The target was the bacterial ribonuclease VapC.

Target sequence: MRRVFLDTNVLLCAALQPDPRSDAARALLARGGVISVQVLNEFTAVARRKLRRPWPEVGRALAAIRTLCPAPQPLTLAVHDAALGLAETLGYTIDDALILASALEAGCDTLLSQDLQDGQMIEGRLTIRNPFAAP

Starting minibinder sequence: SEEIRRLREELDGYDEDPEERIQRVARRFREAYERGADREELRAFAARLSAKIGTFLEFFLPPDRAETEESREARETLRAIKNEVDGILRRLQ

Modelled complex:
């Protein structure tokens, strides 16, 4: 059974236009996927701070995301500790490492992300894929 | 029941064809309702299914976007399914 983790940038493309990739991102979200509380927090921060979207719009987007991707992975101490290890060992920022740690904890085989290195394998079991990269 | 649990897992899992998944899950849900499956489980699942279809229609097939024949047919099919599920949900409440 395939489990696919969706990074924050995929959700931003899907929910908060305009982006030429938004139809592709929406299709990925519609297929279902795993997200985490960290992803929801980052989505909110970017939507408010960088995209300047009003709270009602952000709220509606978050509600739709949670309807399509239910039961977001909690942000636990175990996830935090694993993330510190990944950040130190692989050189990721703590925020990126938290996403990776959550995907690993959820048992995902794939993490869809625009910003992380396409094709990288984490711990021999989680592959990072950029869904917008040319073949 | 195990049948409703399997439907929830199918609805919430990864699927490369989410429109076909909705059609398949909705058909199985209707069959479970007709067989008299557990009322509480049916109600909870119907609410979940209806919300997912509604979100899909609003975010992926909005009426104000340029349409192909395929997208118009998909929207009409999903709307009909949502109407049926909502009707069953009302009878379960």
């Amino acid at each position: 059974m395939r489990r696919v983790f969706l990074d924050t940038n995929v959700l931003l493309c899907a929910a908060l236009q305009p982006d030429p990739r938004s139809d592709a991102a929406r299709a990925l979200l519609a297929r279902g996927g795993v997200i985490s509380v960290q992803v929801l927090n980052e989505f909110t921060a970017v939507a408010r701070r960088k995209l300047r979207r009003p709270w009602p719009e952000v709220g509606r987007a978050l509600a739709a995301i949670r309807t399509l991707c239910p039961a977001p992975q909690p942000l636990t101490l175990a996830v935090h500790d694993a993330a510190l290890g990944l950040a130190e060992t692989l050189g990721y920022t703590i925020d990126d490492a938290l996403i990776l740690a959550s995907a690993l904890e959820a048992g995902c085989d794939t993490l869809l992300s625009q910003d992380l290195q396409d094709g990288q394998m984490i711990e021999g079991r989680l592959t990072i894929r950029n869904p917008f990269a040319a073949p | 029941s195990e049948e409703i649990r399997r439907l929830r897992e199918e609805l919430d899992g990864y699927d490369e064809d989410p429109e076909e998944r909705i059609q398949r899950v909705a058909r199985r849900f209707r069959e479970a309702y007709e067989r008299g499956a557990d009322r509480e489980e049916l109600r909870a699942f119907a609410a979940r299914l209806s919300a997912k279809i509604g979100t899909f229609l609003e975010f992926f097939l909005p009426p104000d976007r340029a349409e192909t024949e395929e997208s118009r047919e998909a929207r009409e099919t999903l709307r009909a399914i949502k109407n049926e599920v909502d009707g069953i949900l009302r009878r379960l409440q």

All structures and outcomes here were predicted by computer, and none was measured in a laboratory.

## Variant 1: Y14E

The change Y14E caused a large predicted loss against the starting design, which served as the reference. Tyr14, in a binder loop, had rested against the target's Arg2, Val4 and Arg31. With glutamate there, the binder could not be placed reliably on the target. An acid might seem a natural partner for arginines, but the result suggests that this site depended on a broad ring lying against their side chains and the nonpolar valine.

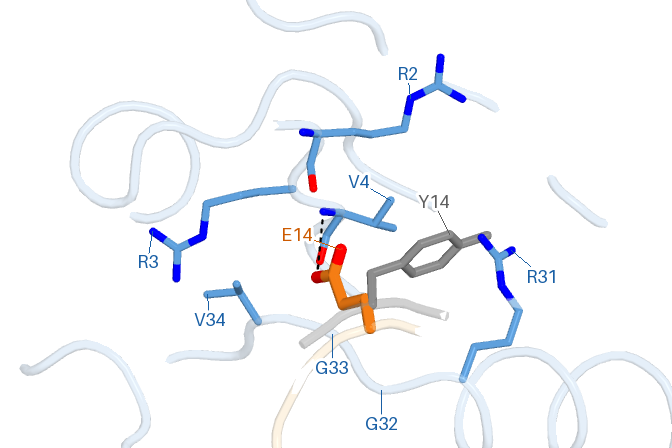
Y14E is shown with the old side chain in gray, the new one in orange, and target residues including Arg2, Val4 and Arg31 in blue. These views use one predicted model apiece and draw its polar contacts as dashes; some don't hold up in repeat predictions, and the text doesn't count them.

## Variant 2: P18F

P18F, in the binder's second helix, was predicted to impair binding severely. Pro18 had nestled against Ala30 and Arg31 of the target, whereas the phenylalanine variant gave no trustworthy model of the complex. Proline is compact and restricts the backbone, so a bulky ring may have crowded the target helix or unsettled the binder's local shape.

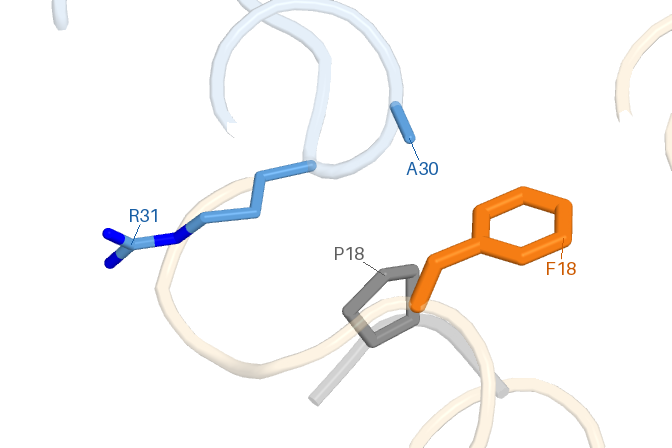
P18F is shown beside the target's Ala30 and Arg31.

## Variant 3: P18E

P18E underperformed the reference in silico by a wide margin. Proline's fit against the target's Ala30 and Arg31 again gave way to an uncertain binding arrangement. Since an aromatic and an acidic replacement fared alike, the likelier cause was the removal of proline's small, rigid ring.

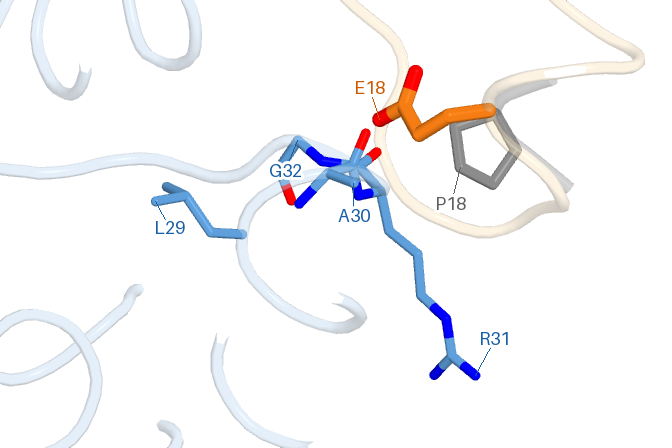
The P18E variant is laid onto the earlier design's pose, with target residues Leu29, Ala30, Arg31 and Gly32.

## Variant 4: F60W

In the binder's third helix, F60W left predicted binding essentially unchanged and was not kept. Phe60 had touched the target's Arg26, Leu29, Ala30 and Leu68, while tryptophan lay against Ala27 and Ala30. The larger ring apparently settled on a neighboring patch, where its broad surface may have made up for leaving the leucines.

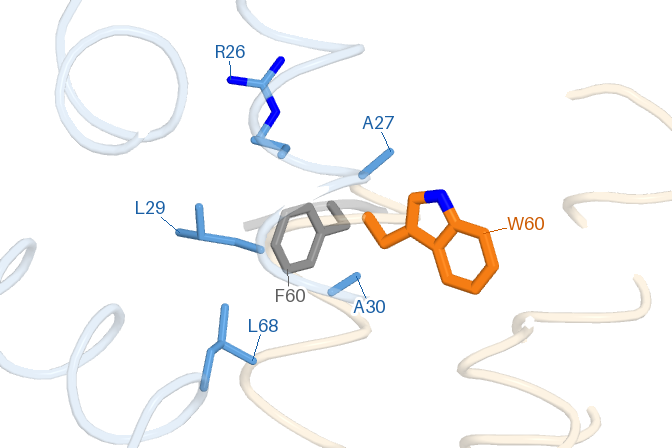
F60W is shown among target residues Arg26, Ala27, Leu29, Ala30 and Leu68.

## Variant 5: T55L/F60Y

Together, the third-helix changes T55L/F60Y produced a large predicted loss. Leu55 met the same target residues as threonine had: Ala64, Thr67 and Leu68. Tyr60 left the target's Arg26, Leu29 and Leu68 to lie on Ala27 and Ala30. Elsewhere, binder Phe59 reached target Leu68, and binder Tyr14 parted from target Arg2. Either leucine's bulk or tyrosine's polar hydroxyl could have been costly, but this pair could not separate them.

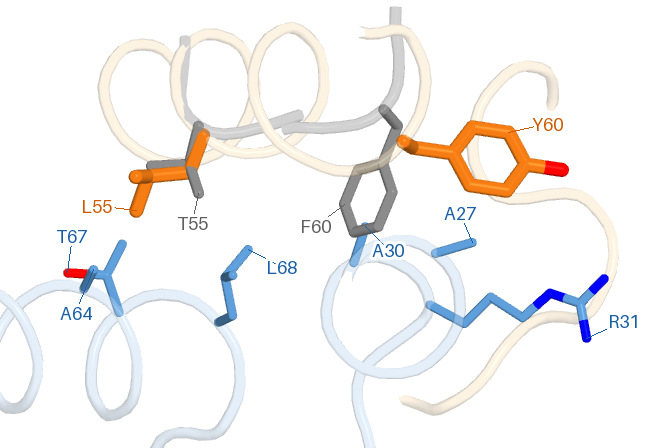
T55L/F60Y is shown with the old binder laid onto the new pose, near target residues including Ala27, Ala30, Ala64, Thr67 and Leu68.

## Variant 6: A51Y

A51Y was predicted to impair binding. Ala51, in the binder's third helix, had only grazed the target's Thr67, and tyrosine made fuller contact with it. The contacts did not explain the loss, a reminder that covering more target surface need not improve a design.

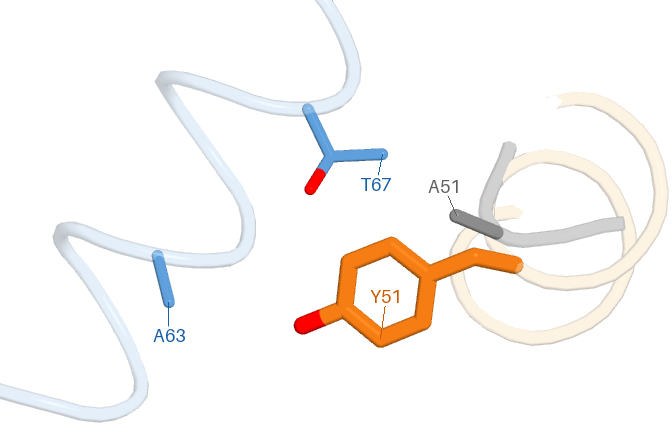
A51Y is shown next to Ala63 and Thr67 of the target.

## Variant 7: D15S/A51E

D15S/A51E performed on a par with the reference in silico, so the starting design stayed in place. The binder's loop residue 15 kept its hydrogen bond to target Arg31, plausibly because a bond between backbones needs no particular side chain. Glu51 leaned on target Thr67 and hydrogen-bonded to it, and binder Arg48 gained a bond to that threonine's backbone. New polar bonds often do little more than replace bonds to water, which may be why no net benefit appeared.

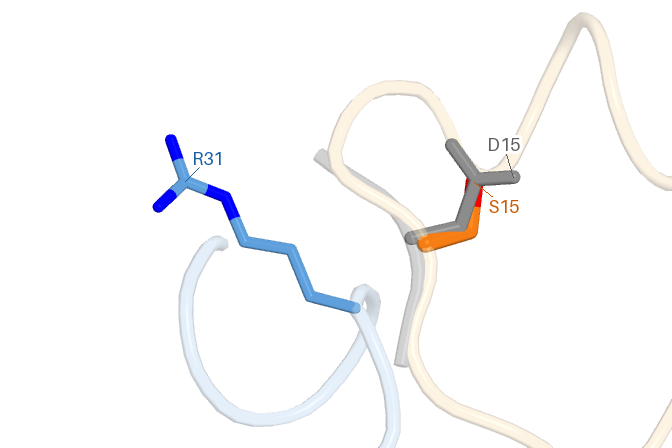
D15S is shown alongside the target's Arg31.

## Variant 8: F59Y/F60I

F59Y/F60I, in the third helix, brought a predicted gain and became the reference. Tyr59 sat against target Ala64, as phenylalanine had, while adding a hydroxyl able to form hydrogen bonds. Ile60 retained the target's Arg26, Ala30 and Leu68 but did not reach Leu29. Unlike tryptophan and tyrosine at that position, the compact, branched isoleucine stayed on the original patch, which it may have fitted more easily. Neither change was tested alone, so the credit belonged to the pair.

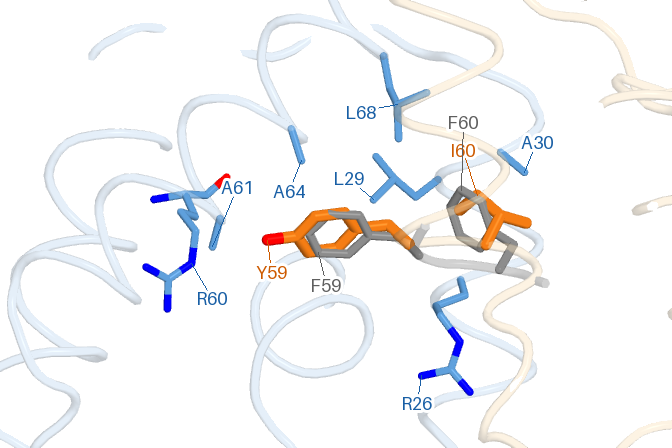
F59Y/F60I is shown with target residues including Arg26, Ala30, Arg60, Ala64 and Leu68.

## Variant 9: Y14A/K52R

Y14A/K52R underperformed the new reference in silico. Shortening binder residue 14 to alanine traded contacts with the target's Arg2, Val4 and Arg31 for contact with Gly32, and the salt bridge from binder Glu16 to target Arg2 disappeared. In the third helix, Lys52 had lain along target Thr67 and Leu68; arginine kept Leu68 and hydrogen-bonded to the Thr67 backbone. Binder Tyr59 also gained a bond to the backbone of target Ala61. Removal of the Tyr14 ring was a plausible cause, in line with Y14E, although K52R may have contributed.

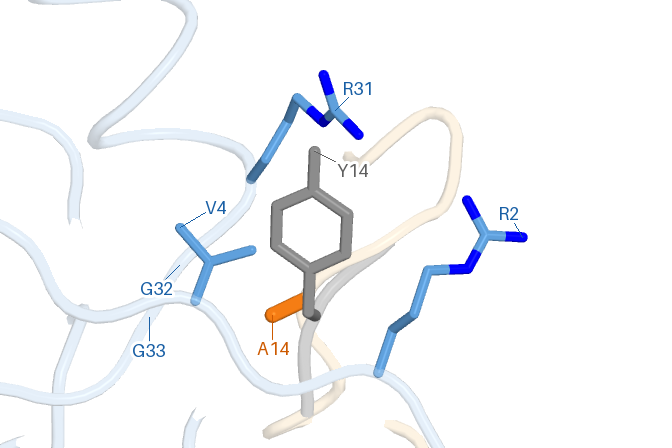
Y14A is shown near the target's Arg2, Val4, Arg31, Gly32 and Gly33.

## Variant 10: K52Y

K52Y was predicted to improve binding and joined F59Y/F60I in the reference. Where lysine had touched the target's Thr67 and Leu68, tyrosine rested on Leu68 alone. Around it, binder Arg48 gained a hydrogen bond to the target's Thr67 backbone, binder Ile60 reached target Leu29, and binder Arg65 regained the salt bridge to target Asp23 seen in the starting design. An aromatic face probably suited the nonpolar leucine better than a flexible, charged lysine did, and it may have helped the whole third helix settle.

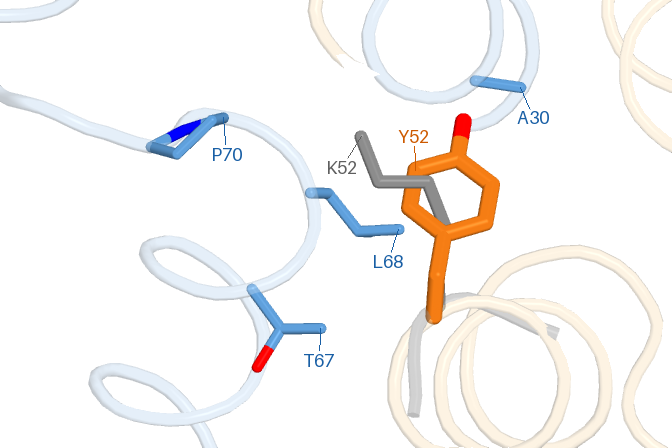
K52Y is shown with Ala30, Thr67, Leu68 and Pro70 of the target.

## Variant 11: D15S/R65V

The loop changes D15S/R65V made no appreciable difference to predicted binding and were set aside. Ser15 again preserved the backbone hydrogen bond with target Arg31. Val65 gave up arginine's salt bridge and merely brushed the target's Asp23 and Arg26, while binder Tyr59 lost a hydrogen bond that it made to the backbone of target Arg60 in the reference. Both polar links therefore looked dispensable in this setting.

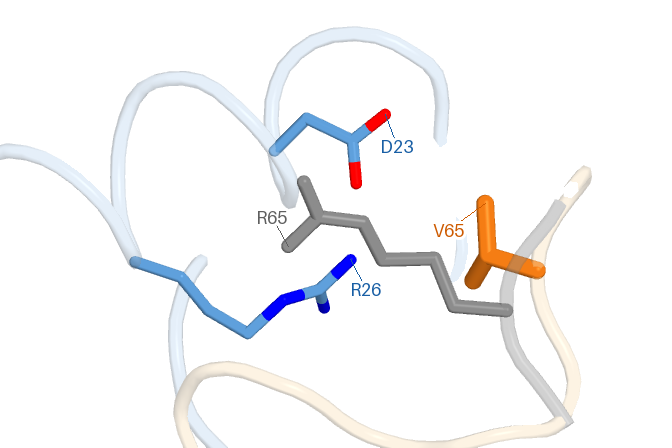
R65V is shown opposite the target's Asp23 and Arg26.

## Variant 12: P18E/R65W

With P18E/R65W came a large predicted loss. In the reference, Pro18 sat against the target's Ala30 and Arg31, and Arg65 paired with its Asp23; the variant's placement was too uncertain to assign new contacts. P18E alone had been similarly damaging in the starting design, making it the likely cause and leaving the effect of tryptophan unknown.

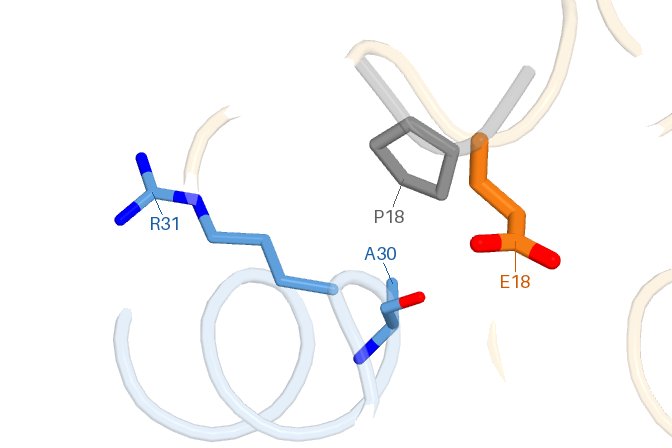
P18E is shown near target Ala30 and Arg31, with the variant laid onto the earlier design's pose.

## Variant 13: I60Y

I60Y underperformed in silico. Isoleucine had contacted the target's Arg26, Leu29, Ala30 and Leu68, whereas tyrosine lay over Ala27 and Ala30. The neighboring binder Tyr59 exchanged its links to target Arg60 and Ala61 for contacts with target Ala15 and Arg26, and binder Arg21 gained a hydrogen bond to the backbone of target Arg31.

Leaving the leucines may have cost something, but tryptophan had made the same move without penalty relative to phenylalanine. Tyrosine, with less nonpolar surface and a hydroxyl to satisfy, perhaps compensated less well.

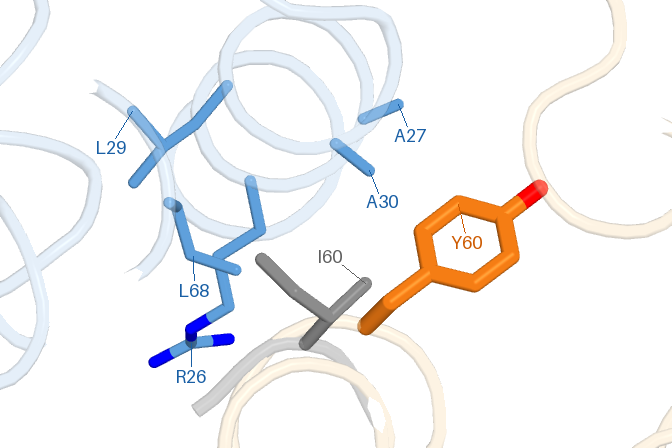
I60Y is shown amid the target's Arg26, Ala27, Leu29, Ala30 and Leu68.

## Variant 14: D12E/G13L

D12E/G13L, where the binder's first helix runs into a loop, led to a predicted loss. Glu12 kept aspartate's contact with target Pro70. Gly13 had skimmed the target's Arg31 and Gly32, while leucine reached its Met1. Binder Arg21 gained a hydrogen bond to the target's Arg31 backbone, and binder Tyr59 lost its bond to target Arg60. Glycine permits backbone turns that leucine disfavors, so loop strain was one possibility, though neither change was isolated.

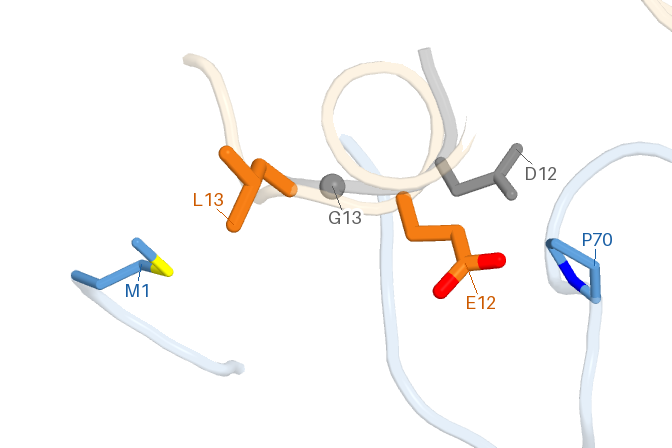
D12E/G13L is shown with the target's Met1 and Pro70.

## Variant 15: F56R

F56R, in the third helix, was predicted to impair binding sharply. Phe56 had covered target Ala30; arginine instead hydrogen-bonded to that residue's backbone, and the binder shifted on the target. Binder Tyr14 slid from target Arg31 to Gly32 and Gly33, and binder Tyr52 picked up target Thr67. The binder's Asp15 and Glu16 lost their respective links to target Arg31 and Arg2. Placing a charge in this nonpolar contact probably forced a rearrangement that a new hydrogen bond could not repay.

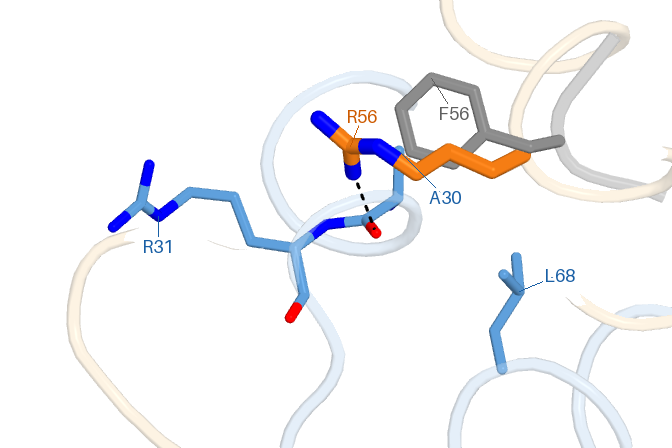
F56R is shown beside target residues Ala30, Arg31 and Leu68.

## Variant 16: R65V

On its own, R65V was neutral in silico and was not carried forward. The binder loop lost its salt bridge to target Asp23, leaving valine in glancing contact with target Arg26. The bond from binder Tyr59 to the target's Arg60 backbone also went. This agreed with D15S/R65V and suggested that the salt bridge added little, as is common for charge pairs that water can reach.

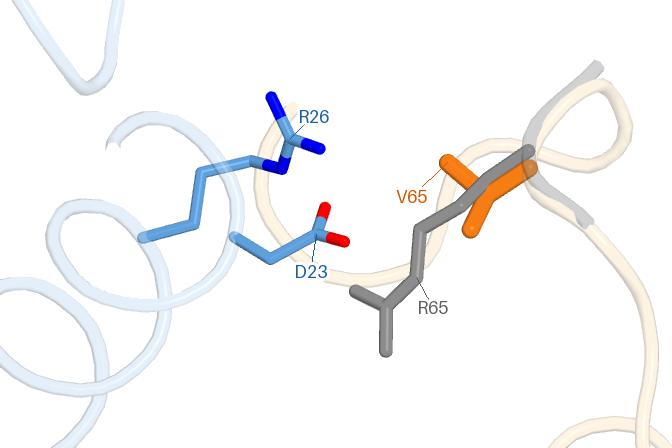
R65V is shown with Asp23 and Arg26 of the target.

## Variant 17: T55A/F56Y

T55A/F56Y roughly matched the reference in predicted binding and did not replace it. Ala55 maintained threonine's contacts with the target's Ala64, Thr67 and Leu68, while Tyr56 kept target Ala30 and added Leu68. Binder Tyr59 switched its hydrogen bond from the backbone of target Arg60 to that of Ala61 and also touched target Ala15. The third helix probably tolerated the pair because it retained a small residue at 55 and a ring at 56, though opposing effects could have cancelled.

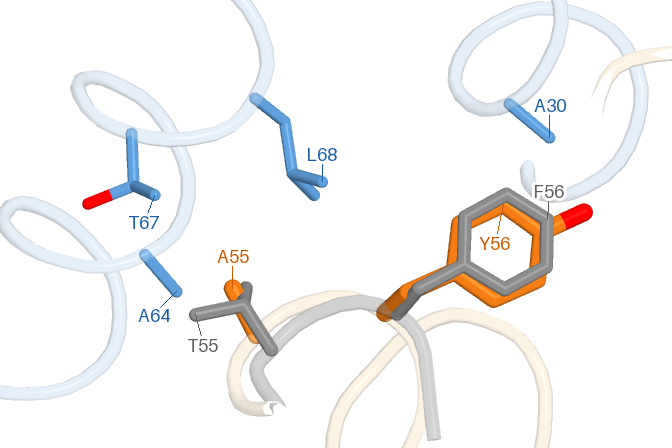
T55A/F56Y is shown against the target's Ala30, Ala64, Thr67 and Leu68.

## The resulting design

The best design carried K52Y/F59Y/F60I. It far outperformed the starting design in silico, and its interface was predicted with confidence.

Final sequence: SEEIRRLREELDGYDEDPEERIQRVARRFREAYERGADREELRAFAARLSAYIGTFLEYILPPDRAETEESREARETLRAIKNEVDGILRRLQ

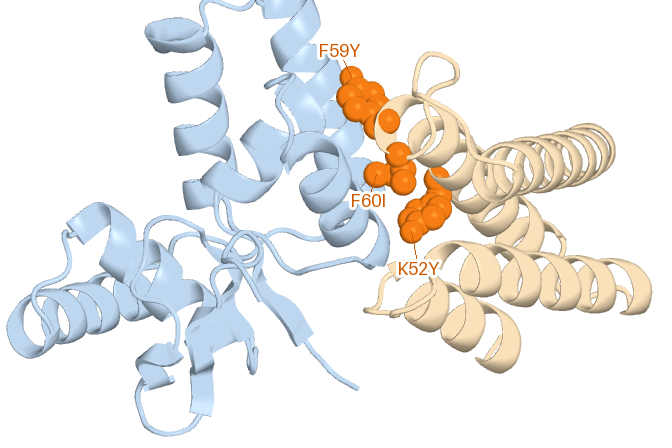
The whole final complex is shown with the target in pale blue, the binder in pale orange, and the side chains changed by K52Y/F59Y/F60I as orange spheres.

## What the predictions favored

The predictions favored a binder whose third helix laid uncharged side chains over the target's Leu29, Ala30, Ala64 and Leu68. That meant tyrosine at binder position 52 against Leu68, an aromatic ring at 56 against Ala30, and the pairing of Tyr59 with a compact, nonpolar Ile60. A small threonine or alanine appeared suitable at 55, although that position was only changed alongside others.

The favored designs also kept the binder's Tyr14 ring against the target's Arg2, Val4 and Arg31, and its small, rigid Pro18 against target Ala30 and Arg31. There was more freedom at binder position 15, which bonded through its backbone, and at 65, where valine did about as well as a salt-bridging arginine.

The predictions argued most strongly against glutamate at binder position 14 or 18, phenylalanine at 18 and arginine at 56. They also disfavored tyrosine at 51 or 60 and the combinations Y14A/K52R, D12E/G13L and especially T55L/F60Y. On this surface, well-fitted aromatic and nonpolar side chains seemed to matter more to predicted binding than added bulk, hydrogen bonds or charge pairs.